Side-chain requirements of a nanobody designed against AnfU

The target was AnfU, a NifU C-terminal domain-containing protein from the Azotobacter group.

Target sequence: MNTQPDLERSAAKPLTEEQRSSIITETIERLRPGLQADGGDMEIVSIDGYKVRLRLKGMCAGCTASGETLGGIRRQLMLALGENEPILVLPELPPL

Starting nanobody sequence: EVQLVESGGGLVQAGGSLRLSCVASGISIKGRRMAWYRQPPGNERDWVATIVLSLIDYADSVKGRFTVSRDNAKNTLYLQMNSLEPEDTATYYCWDSLNLIWGQGTLVTVSS

This is the structural model for those sequences.
Amino acid sequence: MNTQPDLERSAAKPLTEEQRSSIITETIERLRPGLQADGGDMEIVSIDGYKVRLRLKGMCAGCTASGETLGGIRRQLMLALGENEPILVLPELPPL
Amino acid sequence: EVQLVESGGGLVQAGGSLRLSCVASGISIKGRRMAWYRQPPGNERDWVATIVLSLIDYADSVKGRFTVSRDNAKNTLYLQMNSLEPEDTATYYCWDSLNLIWGQGTLVTVSS
């Protein structure tokens, strides 16, 4: 008698690195218009595993508001990537 | 309180078409990674397709025949199945990656 195993709640097909990078890039691009309307912008500096480094520009750069902006961006990435895809959003330090 | 309800299954002849719906409640599907799976009788659940933002990916066995889409206003995910074959017979499930929940499934039977 064969008992068919059920899928675990987290047993969905994993994202490939290319798919993950594409989702991160598209999410960032969809968020840029909101920043631009407030006189800011952002760009991806790097995607390295679960870490995404962003450079915030213009009115969004440097100050207490940057942390809230990065937190909001991380939340949107979590919605697109899903529960079992770790993500960390880091600011890129300005050049010396 | 988060629920996914699949519908649109039924009996169809080989070569026919069917559109499945997955209505979500308690969550918004906008911008969220979602997927279709199917479980053939007596077999394990197989991945069919994934959709997130502009990314849509399909299992090789359904590429060119199945199309995933969503209607954010209706909070509904769709699976358009064309050129159906008896091997497509299965219970089809909708899945949400953030809450890790499944729908109850909708049965598709393809007769030869």

All structures and binding outcomes described here were computed predictions, and none was tested by experiment.

The first candidate, Leu53→Phe in the binder's CDR2, was predicted to bind far worse than the starting design, which served as the reference. Leucine had rested against Ile23, Glu26, Thr27 and Arg30 on a target helix, whereas phenylalanine gave no reliable model of the complex. The rigid ring was probably too bulky for this surface.

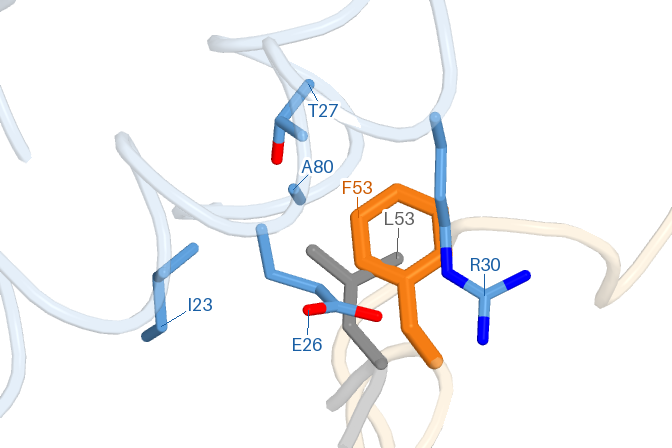
Leu53→Phe, with the old side chain in gray, the new one in orange and target Ile23, Glu26, Thr27, Arg30 and Ala80 in blue. In every panel, a dashed line is a polar contact in that particular model; the text follows the consensus of the predictions, so the two can differ.

Gly31→Ala in CDR1 was superior by the score and became the reference. Both residues only grazed target Leu79 and Ala80, and binder Leu53 lost its contact with target Thr27, so the contacts did not explain the gain. Alanine allows fewer backbone conformations than glycine and may have steadied the loop.

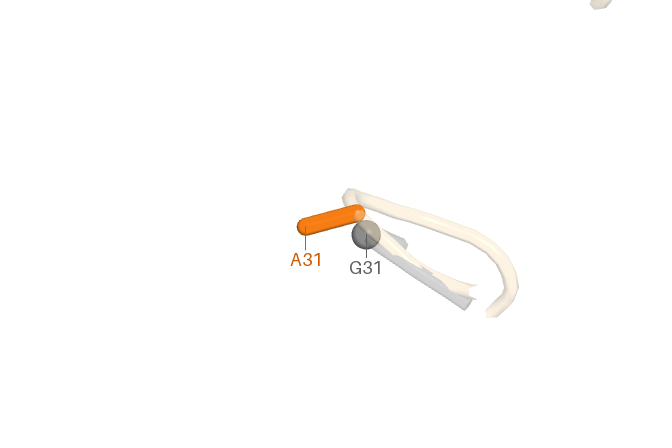
Gly31→Ala, with no target residue near enough to be drawn.

With Arg33→Glu in CDR1, predicted binding fell far below that of the reference. Arginine had lain against target Leu15 and hydrogen-bonded to the backbone of target Leu81, but the new candidate could not be placed with confidence. Glutamate is shorter, oppositely charged and unable to donate such a bond, any of which could have mattered.

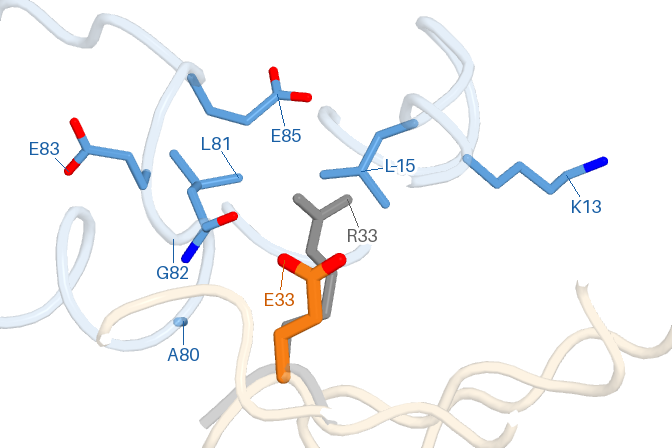
Arg33→Glu overlaid on the earlier pose, near target Lys13, Leu15, Leu81 and Glu85.

The CDR2 change Leu55→Gln was far inferior by the score. In the reference, leucine packed against target Gln19; with glutamine, no dependable arrangement emerged. A polar amide appeared to be a poor substitute for a hydrocarbon surface against this helix.

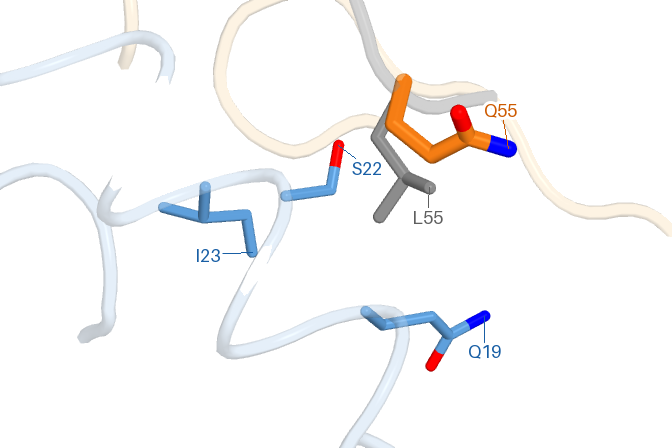
Leu55→Gln on the earlier pose, beside target Gln19, Ser22 and Ile23.

Leu98→Gly in CDR3 left predicted binding about the same, and the reference was retained. Leucine's packing on target Gly82 gave way to glancing contact with Gly82 and Glu83, and binder Trp95 lost its contact with target Ala12. Meanwhile, target Leu79 gained packing from binder Arg32 and a backbone hydrogen bond with binder Arg33, although binder Lys30 approached the like charge of target Arg30. These gains and losses may have cancelled.

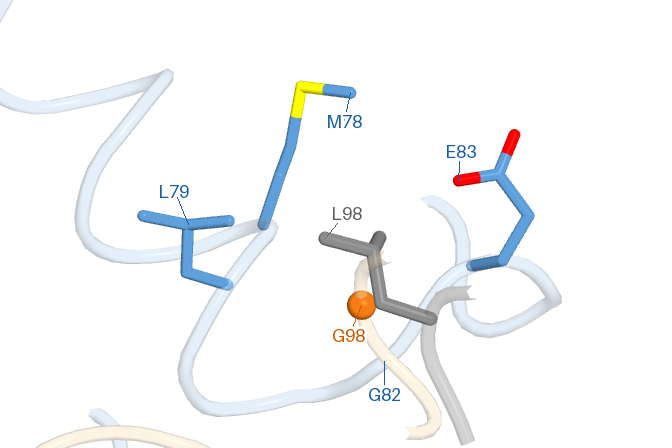
Leu98→Gly with target Met78, Leu79, Gly82 and Glu83.

A candidate carrying Asp57→Ser in CDR2 was predicted to bind much worse. Aspartate had formed a hydrogen bond with target Gln19, and its replacement left the binder's position uncertain. The shorter, neutral serine presumably could not reproduce that interaction.

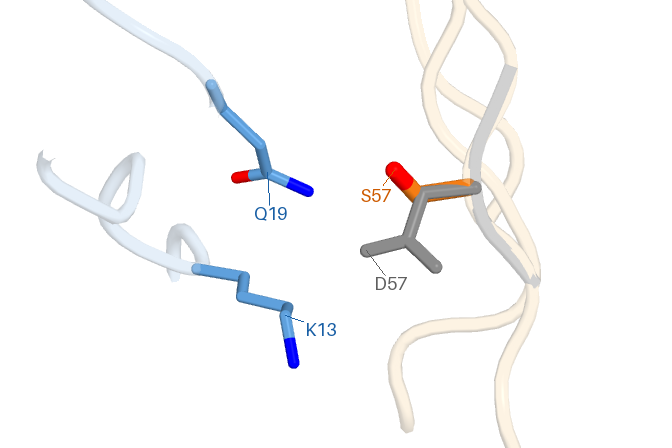
Asp57→Ser superimposed on the earlier pose, with target Lys13 and Gln19.

By the score, Arg33→Trp was greatly inferior to the reference. Where arginine had engaged target Leu15 and the Leu81 backbone, tryptophan yielded no trustworthy complex. Size alone seemed insufficient, perhaps because a rigid indole cannot follow the path of a flexible chain with a charged tip.

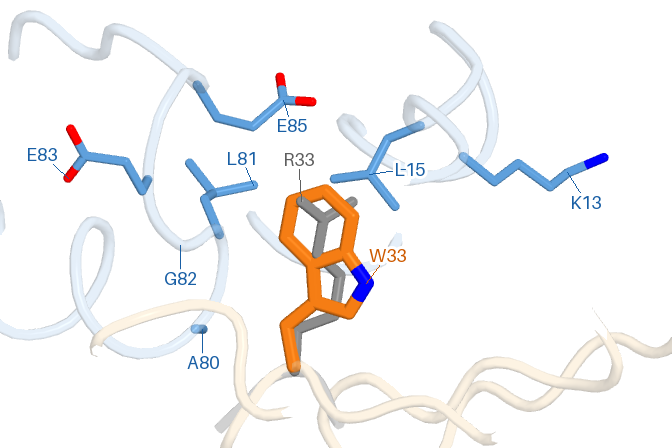
Arg33→Trp laid onto the earlier pose, among target Lys13, Leu15, Leu81 and Glu85.

Arg32→Asn in CDR1 was also predicted to bind far worse. This arginine had only brushed target Leu79, yet the asparagine candidate had no well-defined placement. So slight a contact did not account for the loss, and an effect on loop conformation remained a possibility.

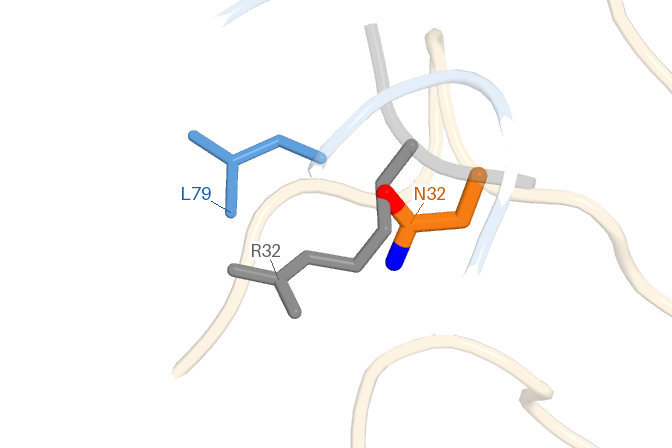
Arg32→Asn beside target Leu79.

In CDR2, Ser54→Ile proved far inferior by the score. Serine had hydrogen-bonded to target Glu26 through both its backbone and its side chain, while isoleucine produced no convincing complex. The likely cost was the exchange of a small hydroxyl-bearing residue for a branched hydrocarbon next to a carboxylate.

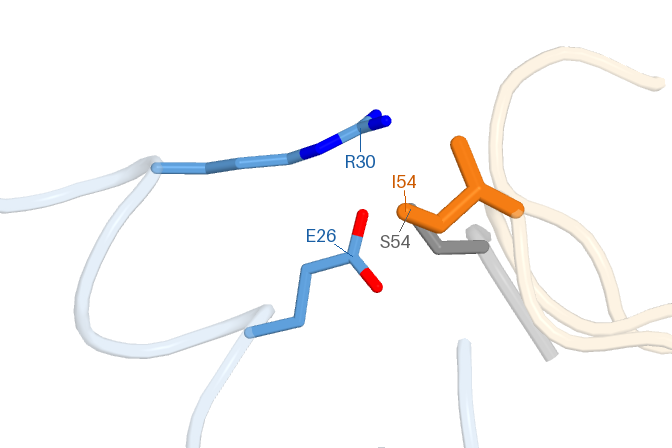
Ser54→Ile on the earlier pose, with target Glu26 and Arg30.

Ser97→Thr in CDR3 was roughly level with the reference by the score and was not adopted. Threonine kept the main-chain hydrogen bond to target Glu83 and added packing on target Ala12. Binder Arg33 also gained a backbone bond with target Leu79, and binder Leu53 regained target Thr27, but these additions brought no evident benefit.

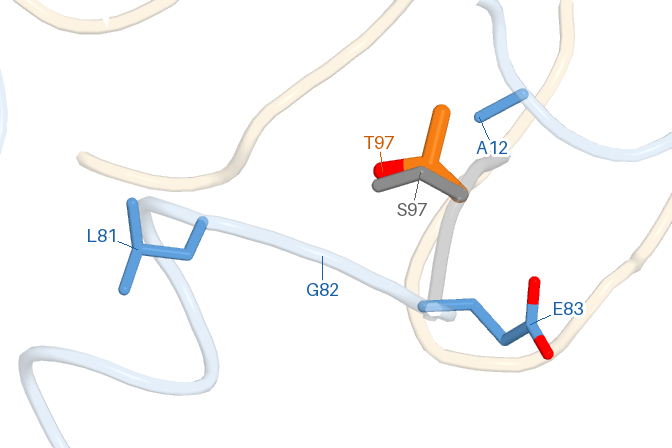
Ser97→Thr with target Ala12, Leu81, Gly82 and Glu83.

Ser97→Ala, at the same position, was predicted to bind better and was carried forward as the reference. The main-chain bond to target Glu83 persisted, and binder Arg33 and Leu53 gained the same contacts as with threonine, so these alone could not explain the improvement. Serine and threonine both carry a hydroxyl, and removing a polar group with no target partner may have lowered the cost of burial.

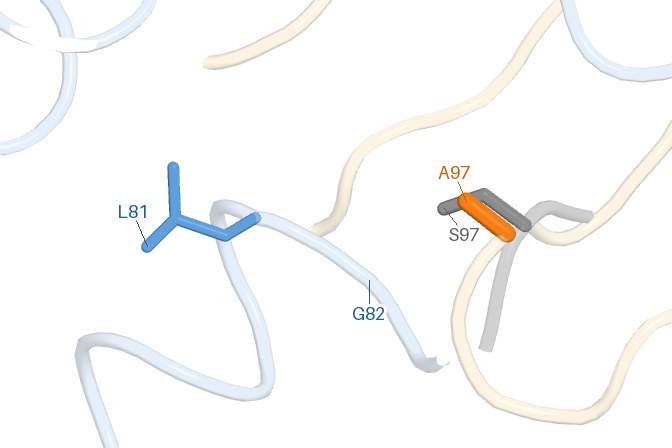
Ser97→Ala next to target Leu81 and Gly82.

The change Leu55→Ile made predicted binding much worse. Leucine had contacted target Gln19 and Ile23 in this reference, but its isomer gave no reliable binding geometry. Together with the glutamine result, this suggested that the site depended on leucine's shape as well as its hydrophobicity.

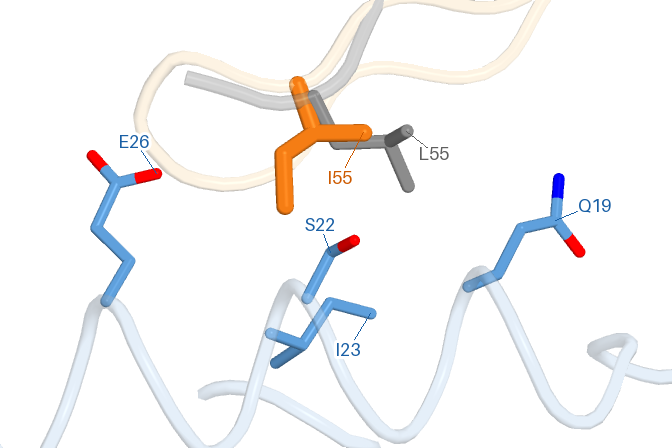
Leu55→Ile with target Gln19, Ser22, Ile23 and Glu26.

Leu98→Phe was superior by the score, and this candidate became the reference. Leucine had packed on target Leu79 and Gly82, whereas phenylalanine lay against target Met78 and Leu79; binder Arg33 additionally settled against target Leu81. Since glycine had been neutral here, leucine probably contributed little net benefit, while the larger ring could cover more of the nonpolar helix surface.

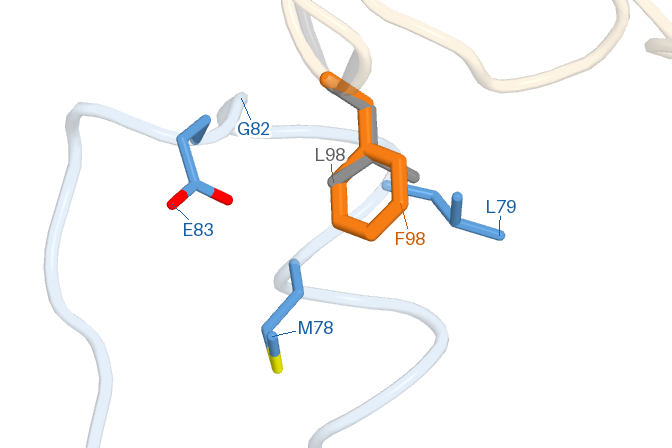
Leu98→Phe beside target Met78, Leu79, Gly82 and Glu83.

Predicted binding was essentially unchanged by Asn99→Asp in CDR3, which was not kept. Neither residue made a persistent contact with the target. Binder Arg33 lost its packing on target Leu81 and a hydrogen bond to the backbone of target Lys13, without apparent penalty.

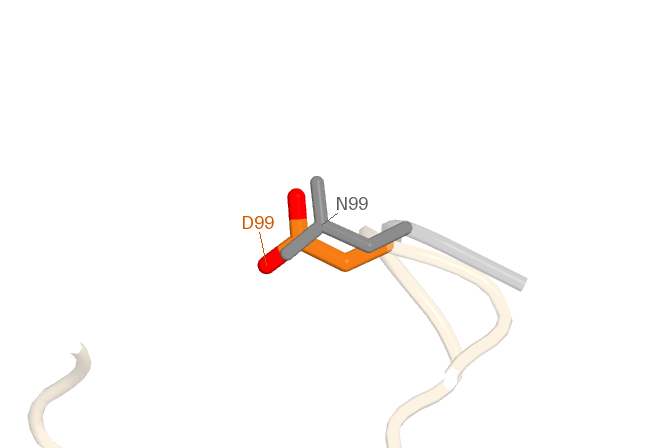
Asn99→Asp, with no target residue within drawing range.

The Leu53→Lys candidate was far inferior by the score. Leucine had packed against target Glu26, Thr27 and Arg30, and with lysine the complex could not be modelled confidently. Repulsion from target Arg30 may have contributed, but the similar result with phenylalanine pointed to a broader preference for a compact aliphatic residue.

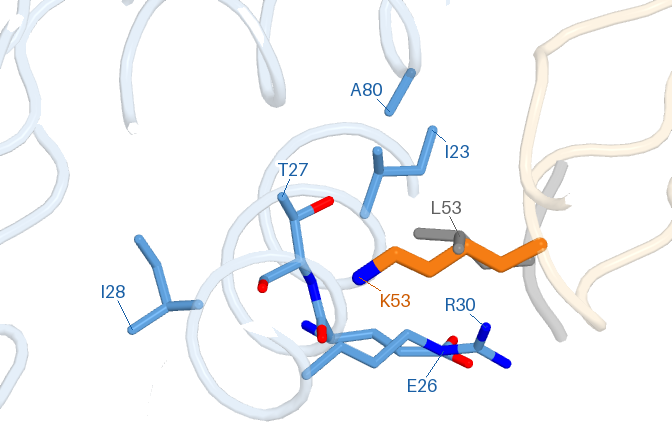
Leu53→Lys overlaid on the earlier pose, near target Ile23, Glu26, Thr27 and Arg30.

Arg33→Pro was predicted to bind far worse. In the reference, arginine hydrogen-bonded to the backbones of target Lys13 and Leu81, packed on Leu15 and Leu81, formed a salt bridge with Glu85 and paired its main chain with that of Leu79. Proline gave no credible placement, plausibly because it lacks arginine's reach and charge and also constrains the backbone.

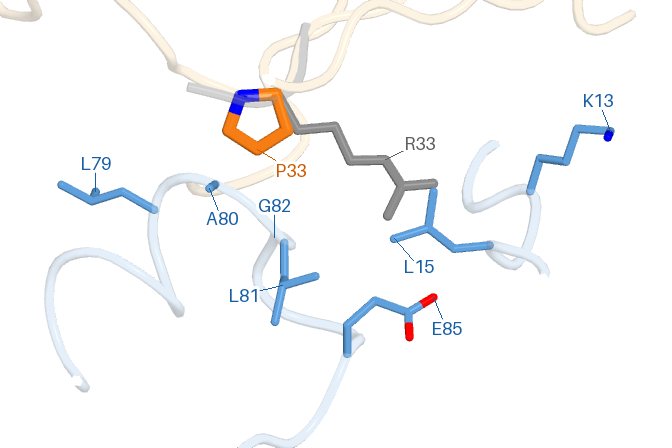
Arg33→Pro on the earlier pose, with target Lys13, Leu15, Leu79, Leu81 and Glu85.

Ser54→Tyr was inferior by the score, and by a wide margin. Tyrosine still packed against target Glu26, but both of serine's hydrogen bonds to it were gone. As with isoleucine, a larger residue seemed incompatible with this close polar contact, even though tyrosine carries a hydroxyl of its own.

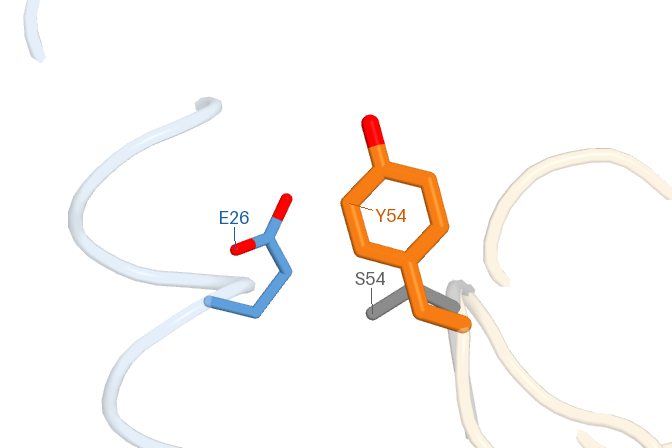
Ser54→Tyr beside target Glu26.

In CDR1, Ser28→Thr was predicted to bind about as well as the reference, which stayed in place. Neither residue touched the target consistently, which probably explained why the extra methyl group made little difference.

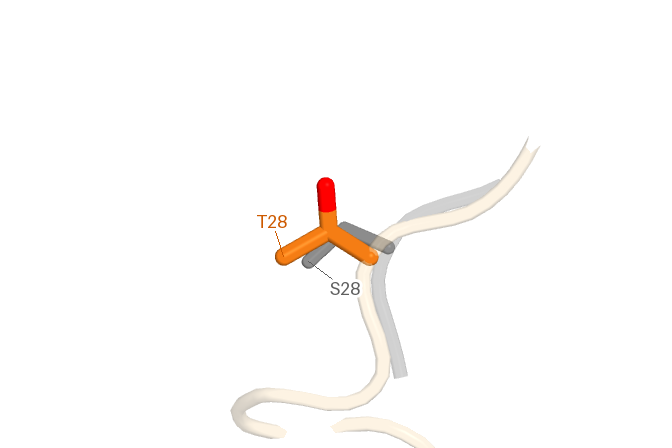
Ser28→Thr, with no target residue close enough to appear.

For Arg33→Lys, the prediction was much worse binding. The binder shifted on the target, and lysine made no steady contact in place of arginine's network with target Lys13, Leu15, Leu79, Leu81 and Glu85. Positive charge alone therefore seemed inadequate. Every replacement tried here was consistent with a need for arginine's length and its guanidinium group, which can donate several hydrogen bonds at once.

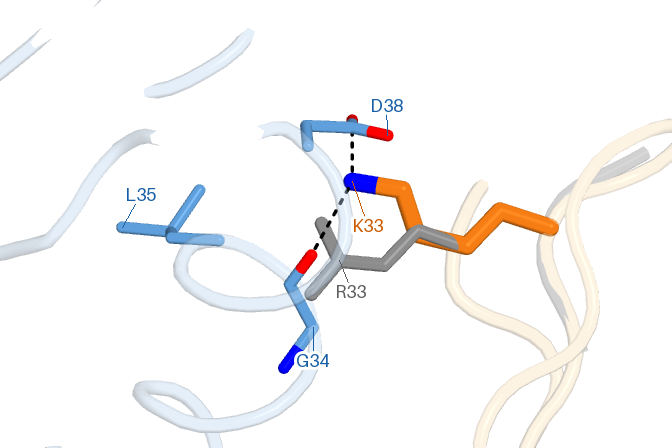
Arg33→Lys, with the earlier binder laid onto the new pose near target Gly34, Leu35 and Asp38.

The best design overall carried Gly31→Ala/Ser97→Ala/Leu98→Phe. It was predicted to bind far better than the starting nanobody, although its interface was modelled with only moderate confidence.

Final nanobody sequence: EVQLVESGGGLVQAGGSLRLSCVASGISIKARRMAWYRQPPGNERDWVATIVLSLIDYADSVKGRFTVSRDNAKNTLYLQMNSLEPEDTATYYCWDAFNLIWGQGTLVTVSS

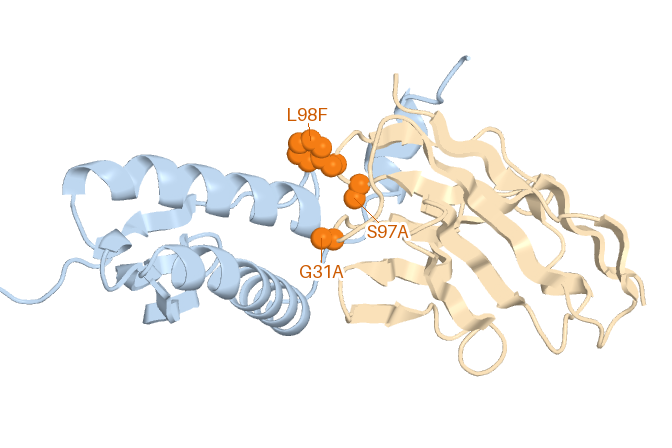
The whole final complex, with the target in pale blue, the binder in pale orange and the side chains of Gly31→Ala/Ser97→Ala/Leu98→Phe as orange spheres.

Taken together, the predictions favored a binder anchored by Arg33, which bridged the target segments around Lys13 and Leu81 and paired with target Glu85. Along the target helix from Gln19 to Arg30, they favored a closely fitted CDR2, with leucines at positions 53 and 55, a small hydrogen-bonding serine at 54 facing target Glu26, and aspartate at 57 facing target Gln19. Binder Tyr37, Arg45, Trp47, Val52, Trp95, Leu100 and Trp102 also made contacts, but their preferences were not tested.

The predicted gains came from alanine at binder positions 31 and 97 and from an aromatic ring at 98 against target Met78 and Leu79, while conservative changes at 28 and 99 were neutral. The predictions argued against replacing binder Arg33, putting asparagine at 32, adding bulk or charge at 53, enlarging 54, introducing polarity or different branching at 55, and removing the carboxylate at 57. At the core of this modelled interface, even lysine for arginine and isoleucine for leucine were substitutions to avoid.